# Substitutions in a minibinder against a YkgJ family cysteine cluster protein

The target was a YkgJ family cysteine cluster protein from a Candidatus Bathyarchaeota archaeon.

Target sequence, possibly a single domain: MGSFTLTGFKFFYPENIKWTCKRCSNCCRDMEVRSRHILLLPGEASRIAKISNMPKNKFSRKSEEGLYRYEILKVEGNCLFLMGHRCSIYDHRPLVCQFYPFTLESNGEALIISLGDPDCPGIGSGPKLMGGYFKVLASAALRFLRD

Starting binder sequence: MRKVTMDDVKNMSAKQIVEVQKLVLEDMGEGNAIDAFLPGYENMSLKEARERFRELVELFIDDEEVQRVMLKYLKRVGQ

Folding the sequences together gives this model.
């Protein structure tokens, strides 16, 4: 694992991963081998309510997992916001979607970026992800956590 | 070599500031990070574009290669 410190938080990240988005929409749907759970921070739920002009209970249910407080509803195993093969709120994607296929978890002392979905079709394709990629991704995550 | 500061974008439009950041991330080989770092970049406000640029500068403040790349694209886009 590689590591860096950003704004007083220590991050660990996986090394030697090639990845590019294949635009397969697997991040937005249940698959045979796993269910997708799109968790929302409180601020994310409020932002999505505003941009979609929907109250939170029309697109999410309460779900208490760590820092997350909501989960986006699904229709037949698909994220409510998946329209065809495109996310209708792409420009306002939740943190968990921005990280896909990676996850961010805390062990109490550091933040751990891990490969959460090794079956993502983009794994093994595209450029090797370097520490700069994970720094940029972590910076985006810290925006949501500071709020 | 001098370091990039917010003065380097004080006279730029939102579109120009976004374009600098996209070019920098692409030049670094981090093009896959653009959508996460610059969400909604096609319609980003000037205030948000400046905030994202501040974050990018701070993230790489001690990386001389990234600073050189930033200065290159600031000059190119600012013409």
């Amino acid at each position: 694992m590689g590591s860096f410190t950003l704004t007083g938080f220590k991050f660990f990240y996986p090394e030697n991963i090639k990845w590019t988005c294949k635009r397969c929409s697997n991040c937005c749907r249940d698959m045979e081998v796993r269910s997708r759970h799109i968790l929302l921070l409180p601020g994310e739920a409020s932002r999505i309510a505003k941009i979609s002009n929907m109250p939170k209970n029309k697109f999410s249910r309460k779900s208490e997992e760590g820092l997350y407080r909501y989960e986006i509803l699904k229709v037949e195993g698909n994220c409510l916001f998946l329209m065809g093969h495109r996310c209708s709120i792409y420009d306002h994607r939740p943190l968990v979607c921005q990280f896909y296929p990676f996850t961010l978890e805390s062990n109490g002392e550091a933040l751990i970026i891990s490969l959460g979905d090794p079956d993502c079709p983009g794994i093994g394709s595209g450029p090797k992800l370097m520490g700069g990629y994970f720094k940029v991704l972590a910076s985006a995550a810290l925006r949501f956590l500071r709020d | 070599m001098r370091k990039v500061t917010m003065d380097d974008v004080k006279n730029m439009s939102a579109k120009q500031i976004v374009e600098v950041q996209k070019l920098v991330l692409e030049d670094m080989g981090e093009g896959n990070a653009i959508d996460a770092f610059l969400p909604g970049y096609e319609n980003m406000s000037l205030k948000e574009a400046r905030e994202r640029f501040r974050e990018l500068v701070e993230l790489f403040i001690d990386d001389e290669e990234v600073q050189r790349v930033m200065l290159k694209y600031l000059k190119r886009v600012g013409q």

Nothing was assayed: all structures and effects on binding were predicted by a model.

## Round 1: Phe37Met

With Phe37Met in place, predicted binding stayed about level. On binder helix 2, methionine lay against target Val136 as phenylalanine had, although the backbone hydrogen bond to target Arg143 disappeared. A flexible hydrophobic chain apparently served as well as the ring. The starting design remained the parent, the best design so far and the basis of the next round.

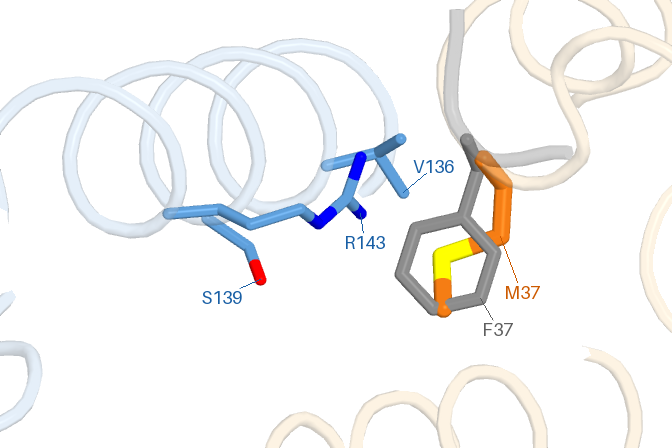
Binder Phe37Met, with the old side chain in gray, the new one in orange, and target Val136, Ser139 and Arg143 in blue. Here and below, any dashes link polar atoms that lie close in one sampled model; the description keeps to bonds found in a majority of the models.

## Round 2: Asn32Gln + Leu59Ile

For the binder in complex with the target, Asn32Gln + Leu59Ile was predicted to enhance affinity. On helix 2, Gln32 kept asparagine's packing and hydrogen bond at target Trp19, left Tyr133, and added hydrogen bonds to target Thr20 and the Cys21 backbone. On helix 3, Ile59 still touched target Lys135 and Ser139 but no longer Leu6 or Val136. The longer amide's reach along the target loop may explain the gain, though neither substitution was tested alone. Both were carried forward.

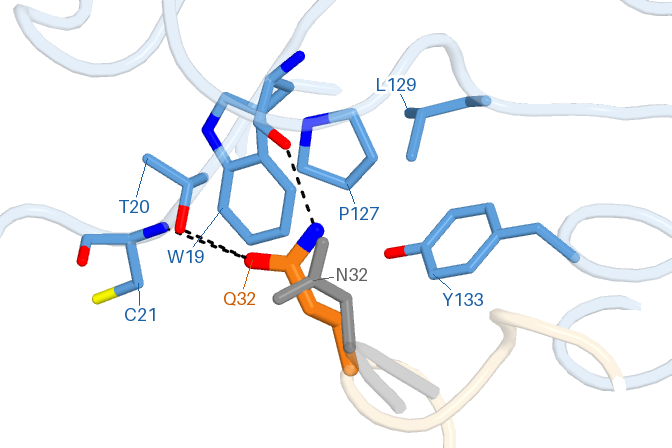
Binder Asn32Gln beside target Trp19, Thr20, Cys21 and Tyr133.

## Round 3: Ala33His

Predicted binding by the Ala33His variant trailed far behind that of the parent. Both side chains, on helix 2, rested against target Tyr133 and Val136, so the contacts alone did not explain the drop. A site suited to a methyl group may have accommodated a bulky, polar ring poorly. Ala33 was kept.

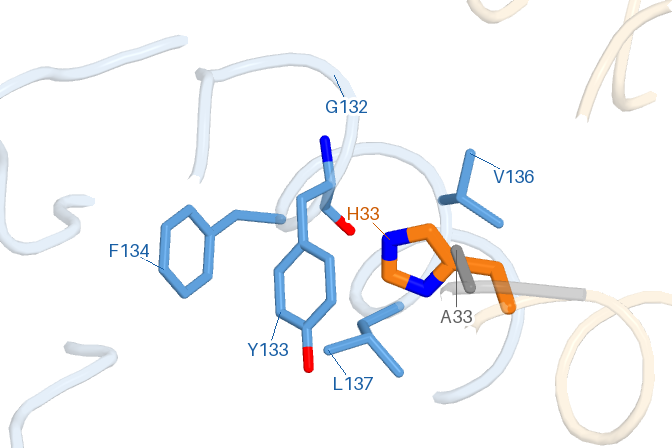
Binder Ala33His with target Tyr133, Val136 and Leu137.

## Round 4: Asp35Asn + Glu55Val

Versus the parent, Asp35Asn + Glu55Val was predicted to be much the weaker binder. In the parent, Asp35 on helix 2 hydrogen-bonded to target Tyr90, and Glu55 on helix 3 formed a salt bridge with target Arg143. The variant could not be placed reliably on the target. Removing negative charge near target arginines was a plausible cause, but the two effects could not be separated. Neither substitution was retained.

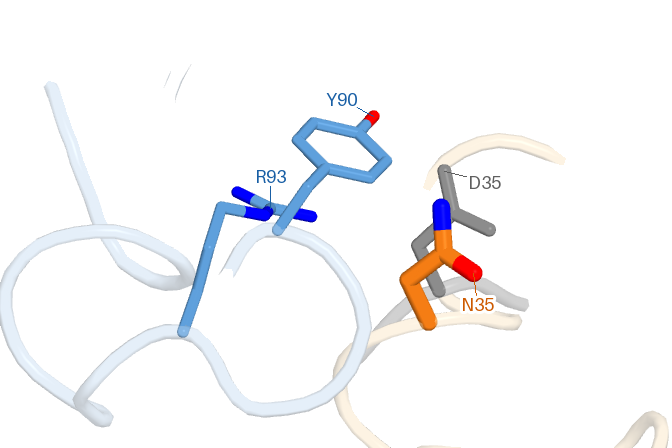
Binder Asp35Asn near target Tyr90 and Arg93.

## Round 5: Gln32Asp

Modelled binding after Gln32Asp was stronger. Aspartate preserved the packing against target Trp19 and Thr20 and the hydrogen bond to Thr20, while glutamine's bonds to the Trp19 and Cys21 backbone were absent from this model. The contacts did not account for the gain, although a short carboxylate may cost less to hold in position than a long, flexible amide. This variant became the parent.

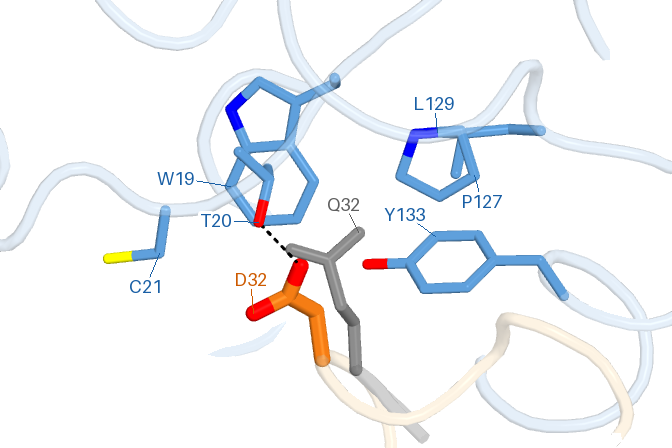
Binder Gln32Asp alongside target Trp19, Thr20 and Cys21.

## Round 6: Glu30Tyr + Ala36Ser + Phe37Gln + Glu55Tyr

With Glu30Tyr + Ala36Ser + Phe37Gln + Glu55Tyr in place, predicted binding fell sharply. On the parent's helix 2, Glu30 had touched target Gly132 and Tyr133, Ala36 had met target Gln98, and Phe37 had covered target Val136. The variant yielded no trustworthy complex. Making positions 36 and 37 polar while removing the Glu55 salt bridge probably weakened the interface, but no single substitution could be blamed. All four were dropped.

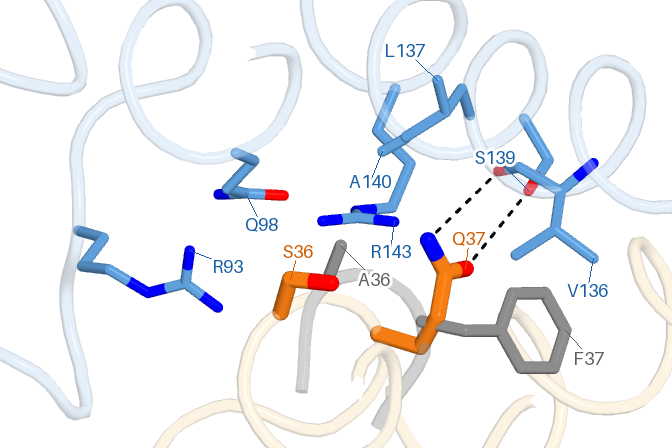
Binder Phe37Gln and Ala36Ser with target Gln98, Val136 and Arg143.

## Round 7: Glu30Trp

In the modelled complex, Glu30Trp was an affinity-enhancing change. Tryptophan gave up glutamate's hydrogen bond to the target Tyr133 backbone, but stayed against Gly132 and Tyr133 and extended to Val136. Glycine leaves an open patch on a helix surface, which the broad indole probably covered well. Elsewhere, binder Asp35 gained a salt bridge to target Arg93, the Ala36 backbone bonded to target Arg143, and Phe60 reached target Lys135. Trp30 was carried forward.

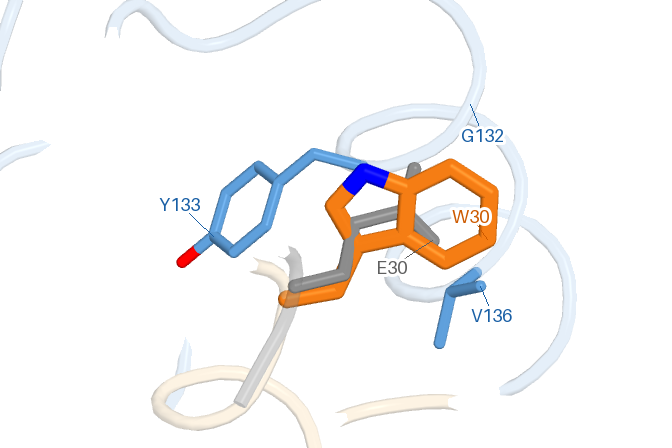
Binder Glu30Trp beside target Gly132, Tyr133 and Val136.

## Round 8: Glu55Phe + Phe60Asn

Computed binding by the Glu55Phe + Phe60Asn variant fell far short of the parent's. Phe55 traded the salt bridge with target Arg143 for glancing contact with target Thr7, Ser139 and Arg146. Further along helix 3, Phe60 had covered target Gly132, Lys135 and Val136, whereas Asn60 found no lasting partner. Helix 2 also lost contacts, including that of Ala33 with target Val136. Lost charge pairing and lost hydrophobic packing could both have contributed. The parent was unchanged.

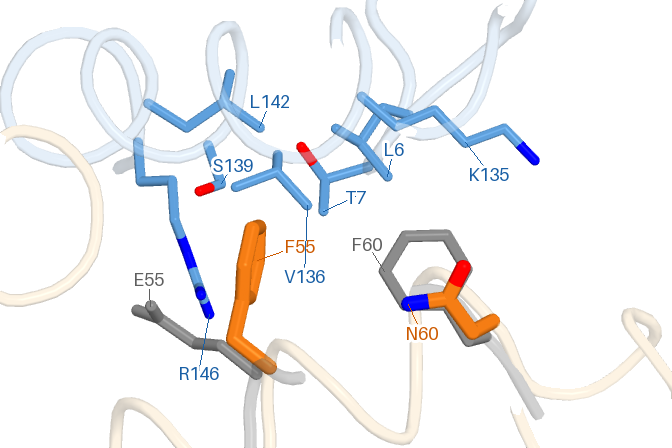
Binder Glu55Phe and Phe60Asn with target Thr7, Lys135, Val136, Ser139 and Arg146.

## Round 9: Phe37Arg

Versus the parent, Phe37Arg was expected to be the weaker binder. Arginine kept the contact with target Val136 and the backbone bond to target Arg143, and added a hydrogen bond to target Ser139. However, it brought positive charge close to Arg143, and repulsion may have outweighed the new bond. Phe37 stayed.

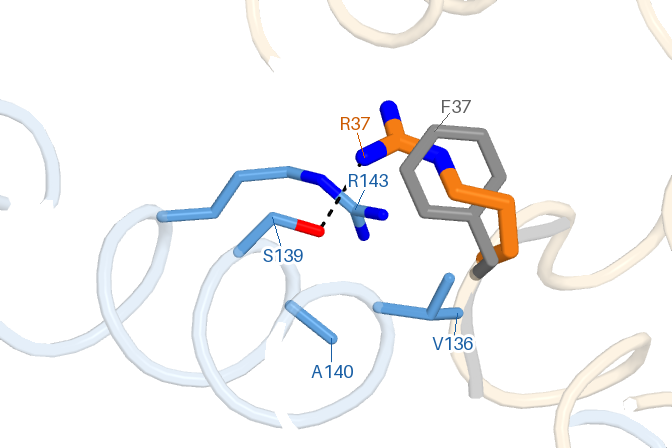
Binder Phe37Arg near target Val136, Ser139 and Arg143.

## Round 10: Phe37Ile

Predicted binding after Phe37Ile was weaker. Isoleucine still touched target Val136, but the backbone bond to target Arg143 vanished, as did the contact between binder Leu25 and Val136. Methionine had lost that same bond without penalty, so shape seemed the likelier cause: isoleucine branches next to the backbone and has less reach. It was not kept.

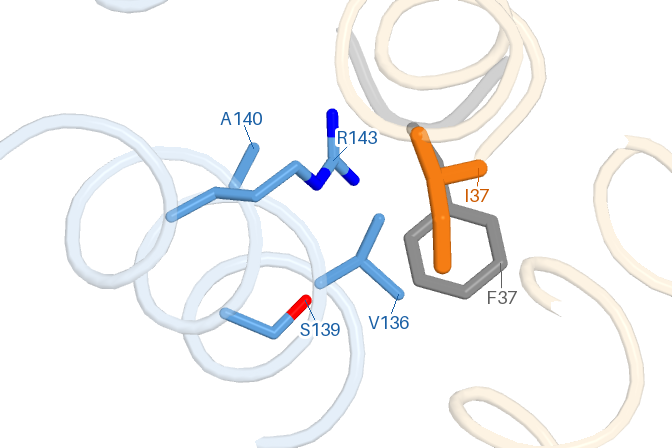
Binder Phe37Ile with target Val136, Ala140 and Arg143.

## Round 11: Glu19Gln

With Glu19Gln in place, computed binding held roughly steady. Neither residue at this helix 1 position made persistent contact with the target. The salt bridge between binder Asp35 and target Arg93 disappeared, suggesting that it contributed little. The parent kept Glu19.

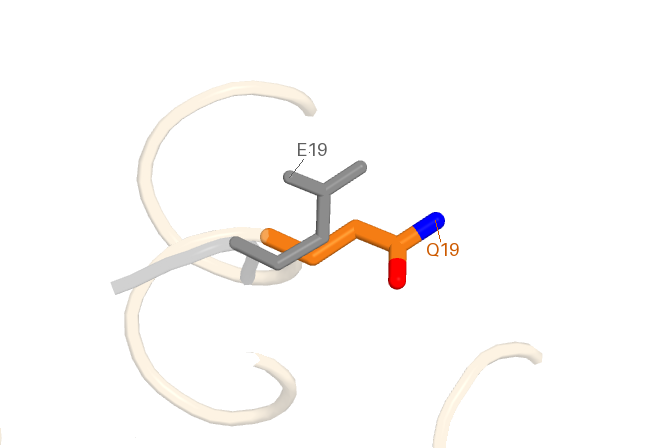
Binder Glu19Gln, with no target residue near enough to be drawn.

## Round 12: Phe60Ile

For the bound design, Phe60Ile was predicted to be an affinity-neutral change. Isoleucine did not maintain the ring's contacts with target Gly132, Lys135 and Val136. Meanwhile binder Phe37 reached target Ser139 and binder Ile59 reached target Val136, so the neighbours may have compensated. Phe60 remained in the parent.

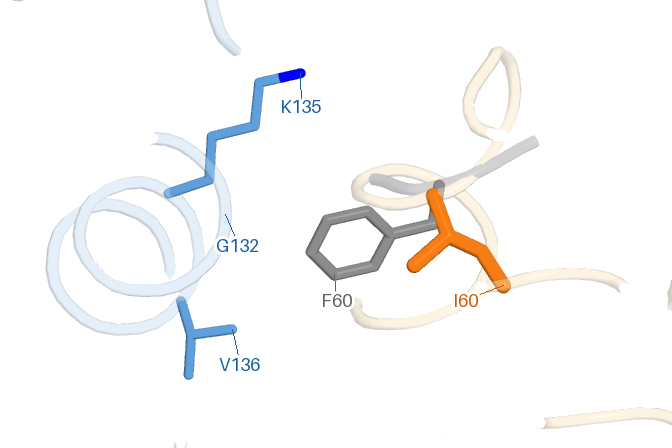
Binder Phe60Ile opposite target Gly132, Lys135 and Val136.

## Round 13: Asp35Glu

Modelled binding by the Asp35Glu variant lagged far behind the parent's. Aspartate had hydrogen-bonded to target Tyr90 and paired with target Arg93; with glutamate, the binder's placement became uncertain. Since the charge was unchanged, the extra methylene suggested a site with little room for a longer side chain. The substitution was discarded.

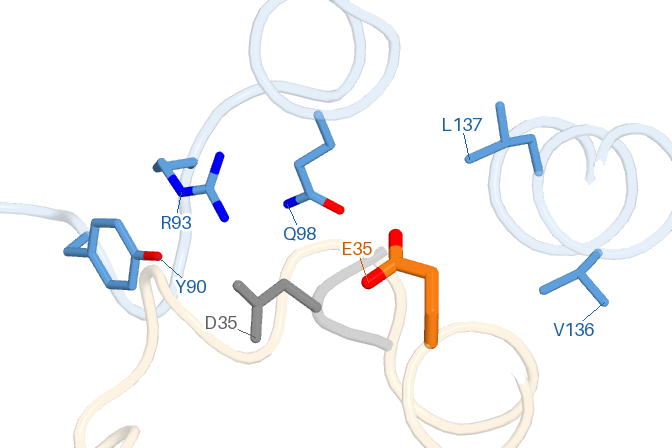
Binder Asp35Glu, laid onto the parent's pose, with target Tyr90, Arg93 and Gln98.

## Round 14: Leu25Val

Against the parent, Leu25Val was the weaker binder in the prediction. Leucine had reached from helix 1 to target Val136, which the shorter valine did not. Binder Ala33 also lost contact with Val136, and binder Glu42 came near the like-charged target Asp91. The smaller side chain may therefore have altered how the helices sat on the target. Leu25 was retained.

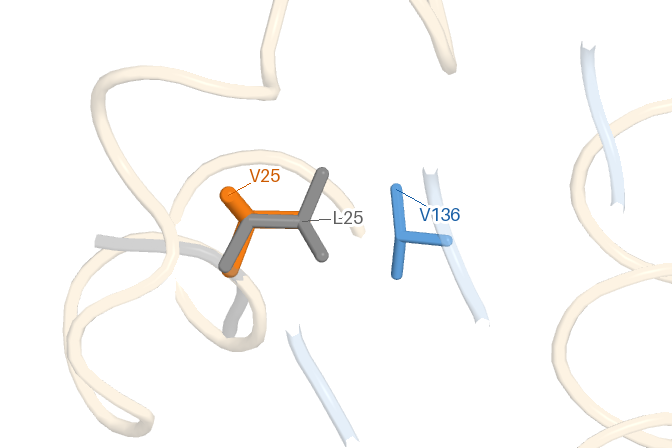
Binder Leu25Val and target Val136.

## Round 15: Asp27Glu + Asp35Gly + Phe37Met + Ile59Leu

Predicted binding after Asp27Glu + Asp35Gly + Phe37Met + Ile59Leu was stronger. Position 27, on helix 1, had no stable target contact before or after. Gly35 exchanged aspartate's interactions with target Tyr90 and Arg93 for a backbone hydrogen bond to target Gln98. Met37 stayed on target Val136 without the backbone bond to Arg143, and the restored Leu59 regained target Leu6 and Val136.

Binder Glu55 also gained a hydrogen bond to target Ser139, while Leu25 left target Val136 and Glu42 approached target Asp91. Closer backbone contact at 35 and broader packing at 59 were plausible contributors, but neither was isolated. All four substitutions entered the parent.

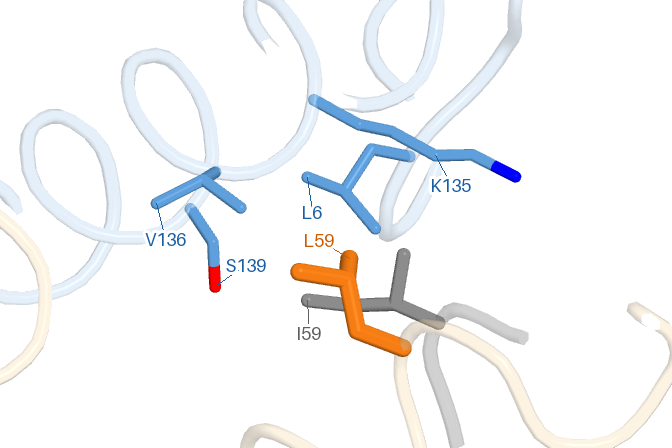
Binder Ile59Leu among target Leu6, Lys135, Val136 and Ser139.

## Round 16: Gly35Phe

With Gly35Phe in place, predicted binding dropped steeply. The glycine backbone had bonded to target Gln98, and no dependable arrangement emerged with phenylalanine. As with glutamate here, the larger side chain probably crowded the interface. Gly35 stayed.

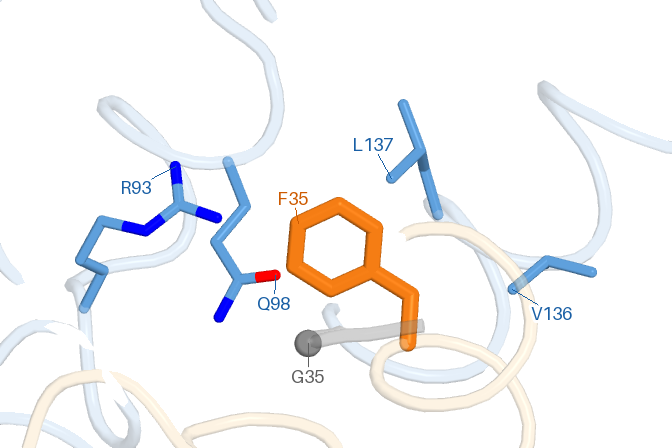
Binder Gly35Phe, superimposed on the parent's pose, with target Arg93, Gln98, Val136 and Leu137.

## Round 17: Ala36His + Phe60Asp

For the complex, Ala36His + Phe60Asp was computed to be a strongly affinity-reducing change. Ala36 had nestled against target Gln98, its backbone bonding to Gln98 and Arg143, while Phe60 had covered target Gly132, Lys135 and Val136. The variant's model was too uncertain to assign contacts. Bulk at 36, charge at the hydrophobic position 60, or both could have been responsible. Neither was kept.

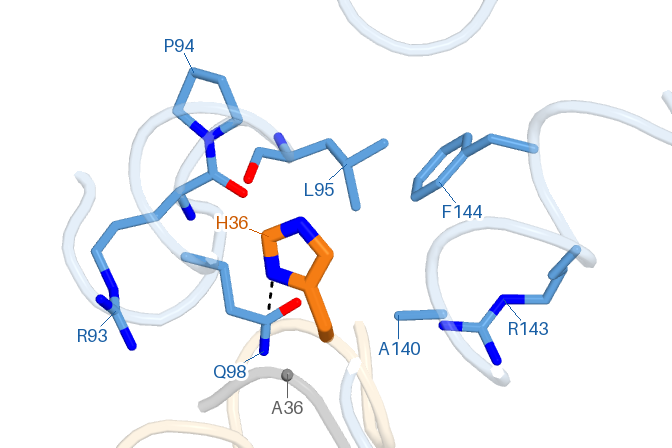
Binder Ala36His with target Arg93, Gln98, Ala140 and Arg143.

## Round 18: Trp30Met + Leu59Lys

Versus the parent, Trp30Met + Leu59Lys was predicted to bind far more weakly. Trp30 and Leu59 had both lain along the target helix carrying Val136, and their replacements gave no reliable binding geometry. Methionine offered less surface than the indole, and lysine would have put positive charge near target Leu6 and Lys135. Either could have mattered, and the parent was retained.

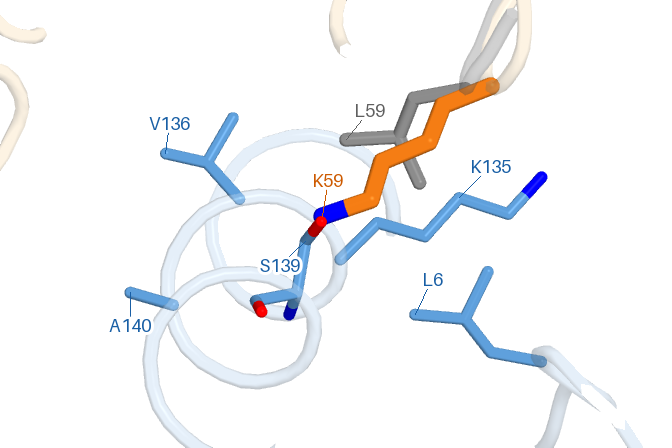
Binder Leu59Lys, laid onto the parent's pose, with target Leu6, Lys135, Val136 and Ser139.

## The final design

The round 15 design was the best overall, with a confidently modelled interface and far stronger predicted binding than the start. Its net changes were Asp27Glu + Glu30Trp + Asn32Asp + Asp35Gly + Phe37Met.

Final sequence: MRKVTMDDVKNMSAKQIVEVQKLVLEEMGWGDAIGAMLPGYENMSLKEARERFRELVELFIDDEEVQRVMLKYLKRVGQ

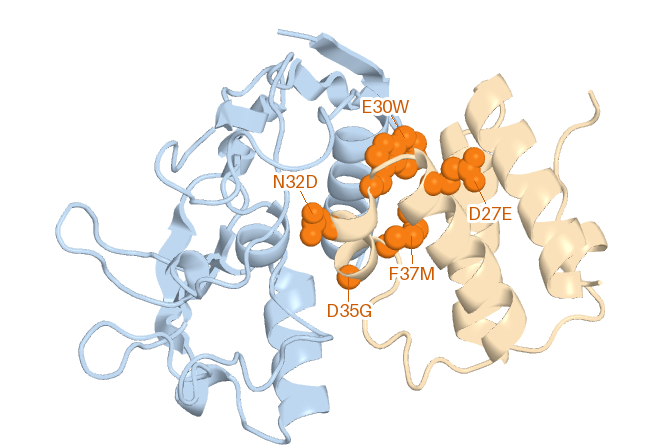
The final complex, with the target in pale blue, the binder in pale orange and the side chains that differ from the start as orange spheres.

## What this target wants from a binder

The predictions favored hydrophobic cover, from binder helices 2 and 3, over the target helix around Gly132, Tyr133 and Val136. That meant tryptophan at 30, a small alanine at 33, phenylalanine or methionine at 37, and leucine or isoleucine at 59. Phe60 added cover but could be replaced by isoleucine, and leucine was preferred to valine at 25.

Around this patch, they favored Asp32 against the target's Trp19 to Cys21 loop, and small residues at 35 and 36, whose backbones bonded to target Gln98. Glu55 paired with target Arg143 and appeared worth keeping, although it was only replaced alongside other substitutions.

The predictions argued against bulk at 33 and 35, and against arginine or isoleucine at 37. Combinations that put charge at 59 or 60 also fared badly, though those positions' individual shares remained unknown.